A phenylalanine, set on a strand beside a pair of leucines, was the most distinctive residue of this site. The target was a Streptomyces glyoxalase, and the design facing it was a helical minibinder of 88 residues. The structures and binding effects described here were all predicted by computation; none was measured.

The target sequence: MTILKTYARLWTEDLDRALPLLEQLTGAQVDLRLTFHAVELAALGDFLVIAGPADERAKYAHASATVVVDDLDDLRTTLTAAGATVTTPTTAGPTGRFLYARHLDGAEIEYVEWTPELRRRLLGR

The starting binder: KKKKDDEDEDDEELQQLQYIFFSIANLFYEAHEKGNVKKMKKFLKLAQKFFKKIKKILKKKGKKEDIELYEMFLEGLKEQIEEQQQQQ

From the binder's first helix, Phe22 lay against that phenylalanine, target Phe36, and the target loop of Ala92, Gly93 and Pro94. From the third helix, Leu69 met target Leu32, Leu34 and Leu118. Each step made one mutation in the baseline, meaning the best binder so far.

Asp66→Tyr came first and was expected to reduce affinity sharply. In the third helix, the aspartate had rested on target Leu34 and hydrogen-bonded to the backbone of Thr35. Tyrosine spread over target Arg33, Leu34 and Thr35 and bonded to Glu40 instead, while binder Lys63 lost its salt bridge to that glutamate. The wider contact apparently could not replace a short polar link to the strand's backbone.

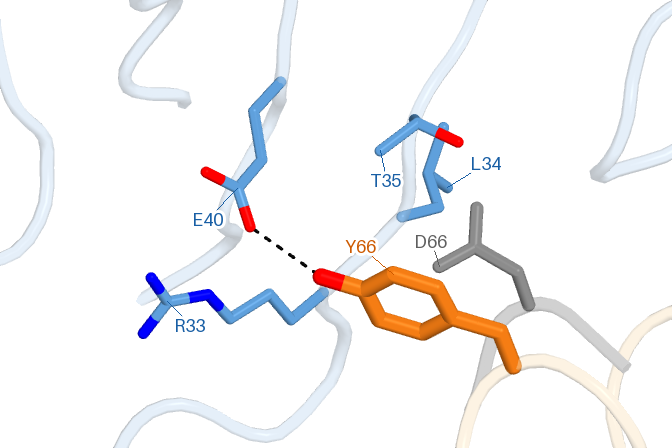
Asp66→Tyr, with the old side chain in gray, the new one in orange, and target Arg33, Leu34, Thr35 and Glu40 in blue. Each close-up shows one of several predicted models, with close polar atoms joined by dashes; the description keeps to bonds found in a majority of the models.

With Phe22→His, a large reduction in affinity was expected. Histidine still touched target Ala92 and Gly93 but let go of Phe36 and Pro94, and binder Glu33 came near the like-charged target Asp73. The smaller, more polar ring probably failed to span the nonpolar surface between strand and loop.

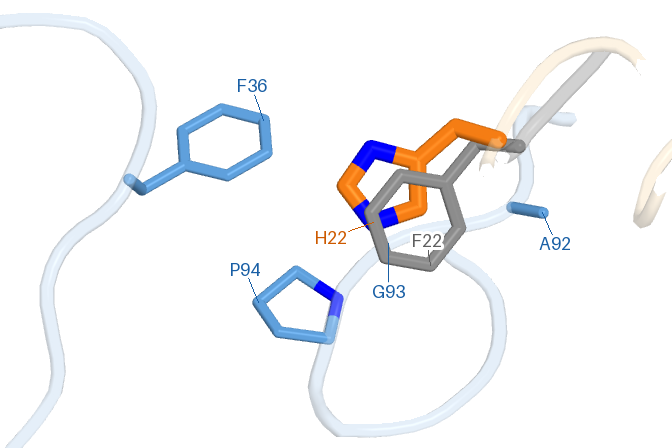
Phe22→His beside target Phe36, Ala92, Gly93 and Pro94.

The next step, Leu69→Ala, was expected to reduce affinity greatly. Of the three target leucines, alanine reached only Leu34, so its lone methyl group likely left a hydrophobic hollow unfilled. Binder Glu79 also drew close to target Glu117, a possible repulsion.

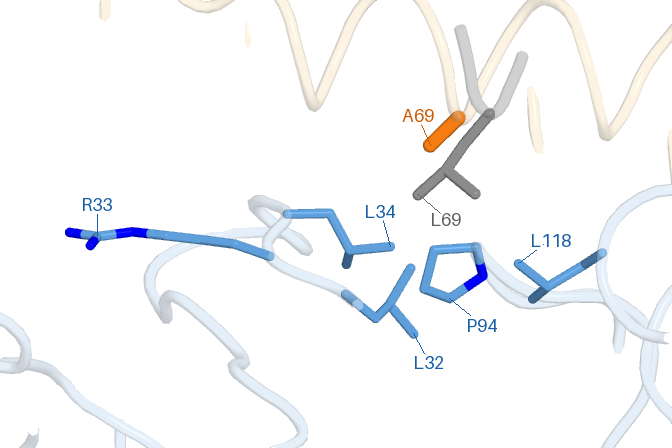
Leu69→Ala among target Leu32, Arg33, Leu34, Pro94 and Leu118.

One turn along, Met72→Leu was expected to reduce affinity. Both side chains lay against target Glu117 and Leu118, so the direct contacts explained little. Flexible methionine may have fitted better than branched leucine, and binder Glu79 again approached target Glu117.

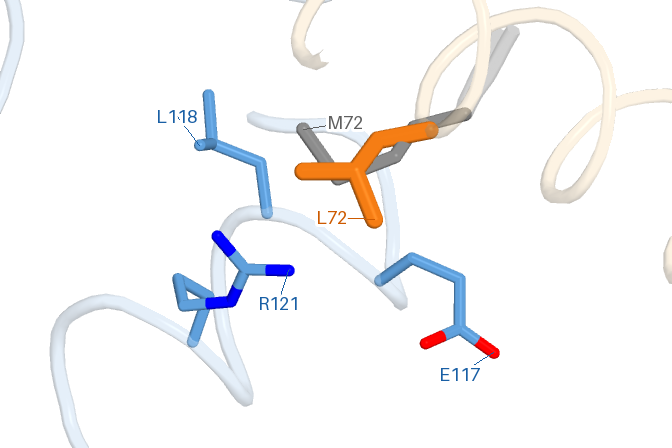
Met72→Leu against target Glu117, Leu118 and Arg121.

Glu68→Met left the expected affinity about the same. The third-helix glutamate had formed a salt bridge with target Arg121, which methionine only grazed. That bridge seemed to contribute little, as is common where water competes for charged groups. The starting design remained the baseline.

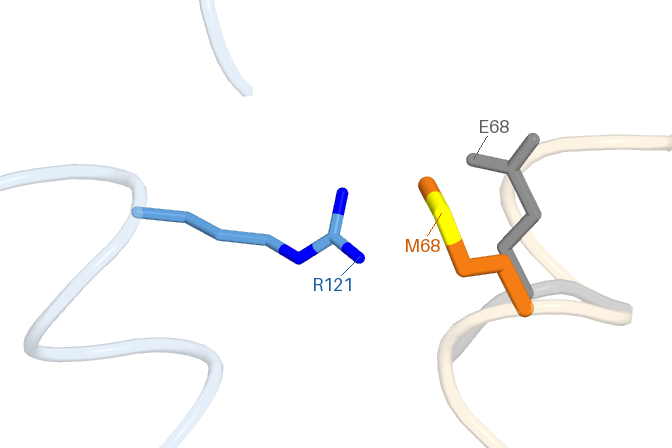
Glu68→Met near target Arg121.

In the first helix, Gln16→Lys was expected to enhance affinity. Neither residue made lasting contact with the target, so the contacts offered no explanation. A positive charge might have suited the acidic stretch just before it in the binder, but that was conjecture. Lys16 was carried forward in the new baseline.

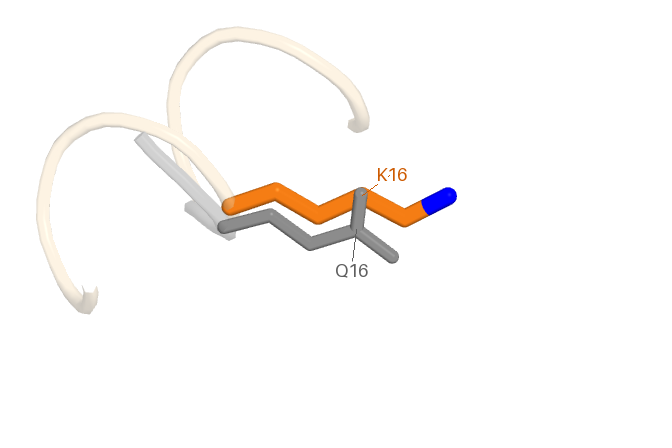
Gln16→Lys, with no target residue close enough to be drawn.

For Ala25→Pro, the expectation was reduced affinity. Alanine had just brushed target Ala92, whereas proline pressed against it. Binder Gln15 lost its contacts with target His37 and Ala38, and binder Gln18 lost a hydrogen bond to the His37 backbone. Binder Phe73 and Glu79 gained contacts with target Thr115 and Arg120, respectively. Proline's extra bulk or its distortion of the first helix may have tilted the binder.

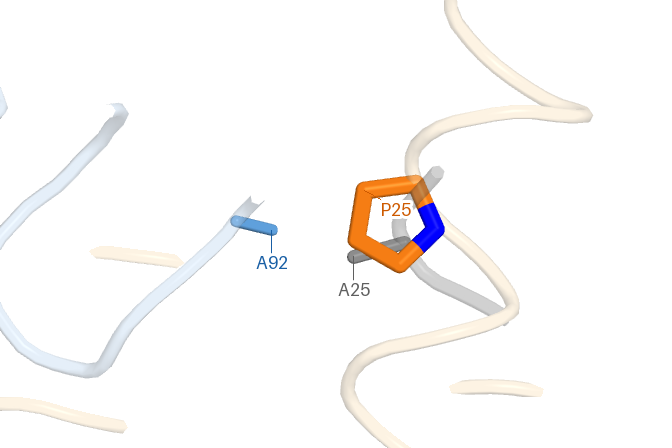
Ala25→Pro facing target Ala92.

Ser23→Gly was expected to make no real difference to affinity and was not kept. Neither residue engaged the target steadily, and the first helix apparently tolerated the added flexibility.

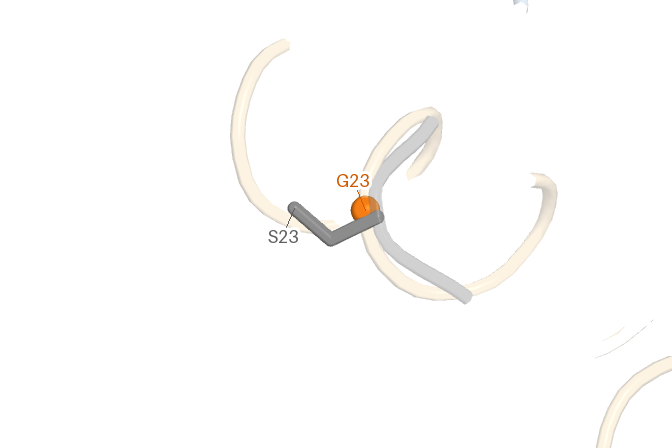
Ser23→Gly, with no target residue within drawing range.

After Tyr19→Pro, predicted affinity stayed roughly level, and the baseline stood. Tyrosine had leaned on target His37, which proline hardly reached. Binder Gln15 lost its hold on target His37 and Ala38, and binder Lys63 its salt bridge with target Glu40. Those contacts therefore looked dispensable, and their loss was unlikely by itself to explain the earlier setbacks.

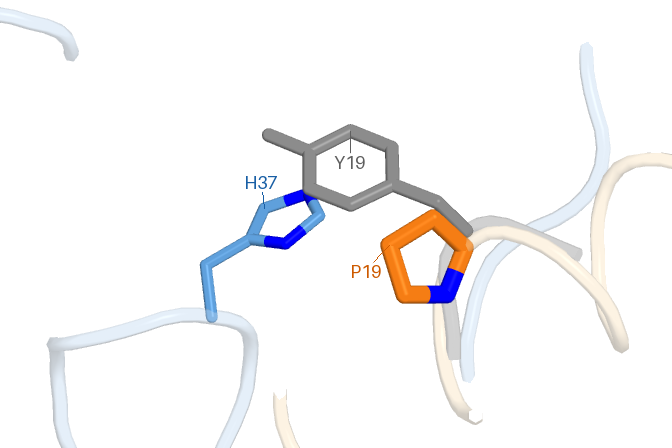
Tyr19→Pro next to target His37.

Leu69→Phe was expected to reduce affinity steeply. The ring met the same three target leucines as before, while binder Asn26 lost contact with target Thr91. Taken together with alanine, this suggested a pocket sensitive to shape, where a methyl group was too little and a rigid ring fitted poorly.

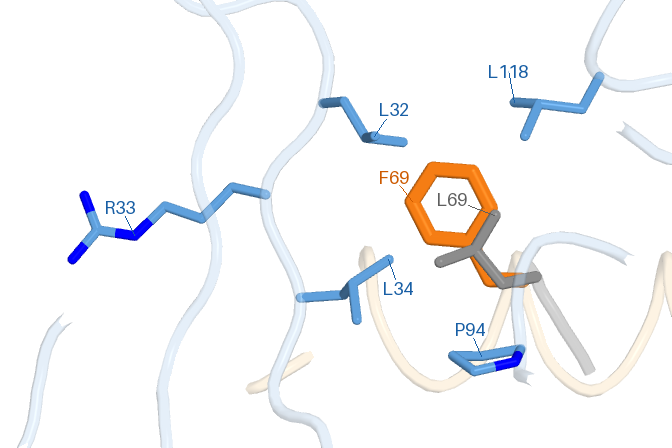
Leu69→Phe surrounded by target Leu32, Arg33, Leu34, Pro94 and Leu118.

Phe22→Lys brought a large reduction in expected affinity. Lysine gave up all the ring's partners and lay against target Thr91 instead. Binder Gln15 and Gln18 lost contacts at the target's His37 loop, while the third helix picked up others. As with histidine, a more polar side chain seemed a poor substitute on this nonpolar patch.

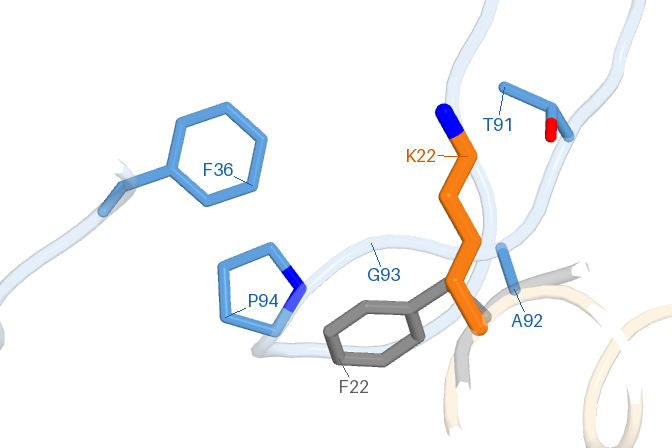
Phe22→Lys with target Phe36, Thr91, Ala92, Gly93 and Pro94.

One turn further along the first helix, Asn26→His was expected to reduce affinity. Asparagine had nestled against target Thr91 and hydrogen-bonded to the Ala92 backbone, but histidine merely skimmed target Thr90 and Ala92. Binder Gln18 and Tyr19 also lost contacts with target His37. The compact amide probably offered a bonding geometry that the ring could not reproduce.

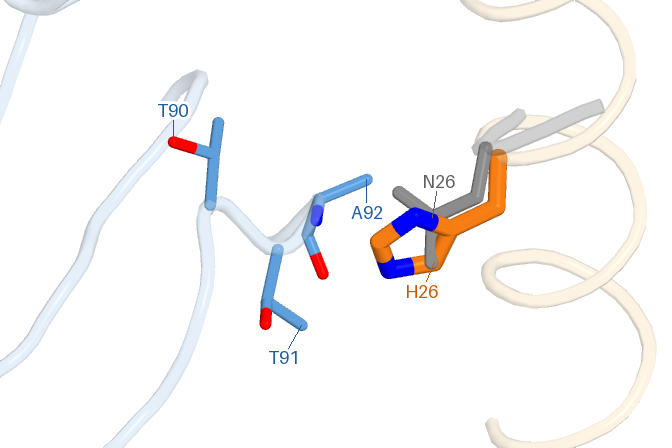
Asn26→His alongside target Thr90, Thr91 and Ala92.

In the third helix, Glu65→Met was expected to enhance affinity. Glutamate had scarcely reached target Arg33, whereas methionine settled onto both Leu32 and Arg33. Binder Phe73 gained contact with target Thr115, and binder Tyr19 left target His37. A flexible, nonpolar side chain plausibly extended the hydrophobic patch around binder Leu69. Met65 joined Lys16 in the baseline.

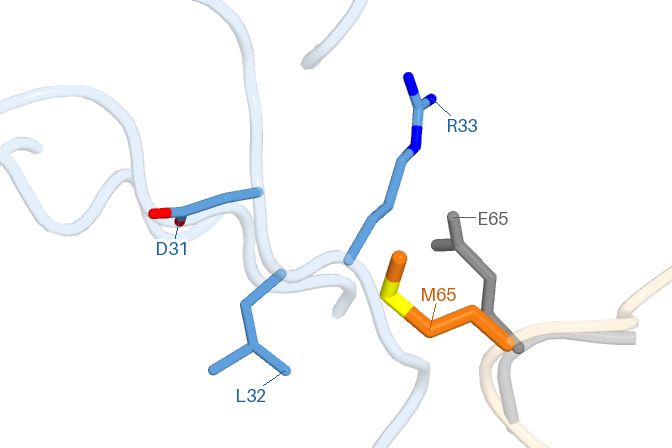
Glu65→Met beside target Asp31, Leu32 and Arg33.

From Glu75→Arg, no appreciable change in affinity was expected. Arginine formed a salt bridge with target Glu117, where the third-helix glutamate had had no steady partner. The cost of ordering a long side chain and displacing water may have offset the attraction, and the mutation was not retained.

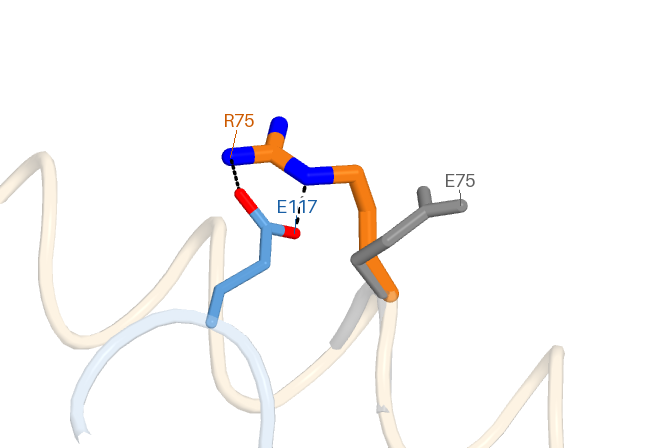
Glu75→Arg near target Glu117.

Ala25→Tyr was expected to reduce affinity severely. Alanine had sat just within reach of target Ala92, but the tyrosine variant could not be placed reliably on the target, so its contacts were unknown. Together with proline, it suggested that this position had little room to spare.

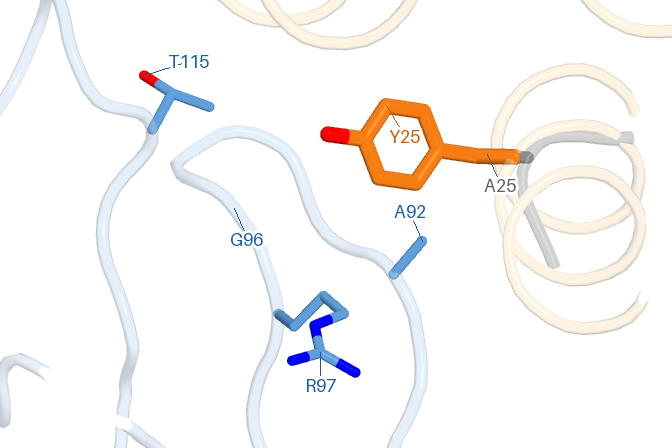
Ala25→Tyr, laid onto the earlier design's pose, with target Ala92, Gly96, Arg97 and Thr115.

Phe22→His returned, now on the baseline carrying Lys16 and Met65, and was expected to reduce affinity, though less drastically than before. Histidine again kept target Ala92 and Gly93 while losing Phe36 and Pro94, and binder Gln18 lost its hydrogen bonds to the backbone of target Thr35 and His37. The apparent preference for a nonpolar ring thus held in both backgrounds, and Phe22 stayed.

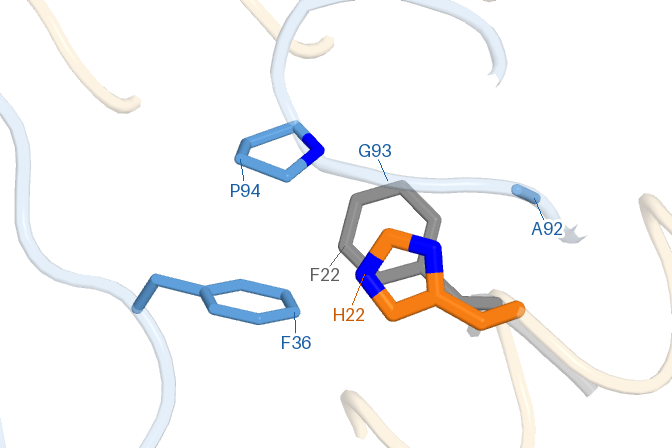
Phe22→His amid target Phe36, Ala92, Gly93 and Pro94.

The best design overall carried Gln16→Lys/Glu65→Met, which together were expected to enhance affinity greatly over the start. Its interface was predicted with confidence.

The final binder: KKKKDDEDEDDEELQKLQYIFFSIANLFYEAHEKGNVKKMKKFLKLAQKFFKKIKKILKKKGKKMDIELYEMFLEGLKEQIEEQQQQQ

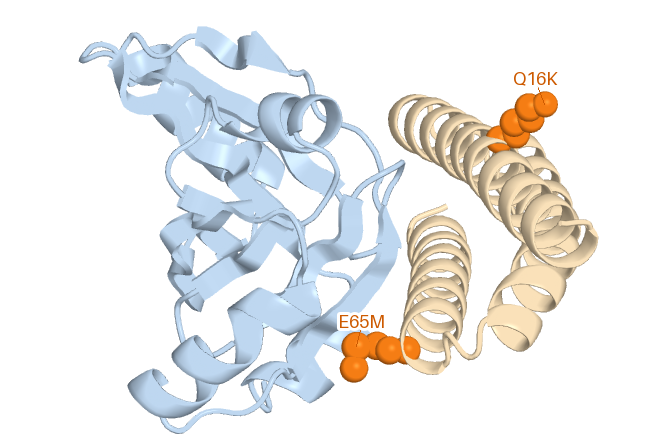
The whole final complex, with the target in pale blue, the binder in pale orange, and the side chains of Gln16→Lys/Glu65→Met as orange spheres.

So what did this target want from a binder? The predictions favored two well-fitted hydrophobic anchors: phenylalanine at binder position 22, spanning target Phe36 and the Pro94 loop, and leucine at 69, among target Leu32, Leu34 and Leu118. They favored flexible methionines at 65 and 72 flanking that leucine, and short polar side chains, binder Asn26 and Asp66, bonding to the target's backbone. Lysine was preferred to glutamine at binder position 16, for reasons the contacts did not reveal.

On the binder, the predictions argued against polar or charged replacements at 22, a much smaller or aromatic residue at 69, rings at 26 or 66, and proline or bulk at 25. Making or breaking a salt bridge to target Glu117 or Arg121 scarcely moved the expected affinity, which seemed to rest mainly on nonpolar fit and hydrogen bonds to the backbone.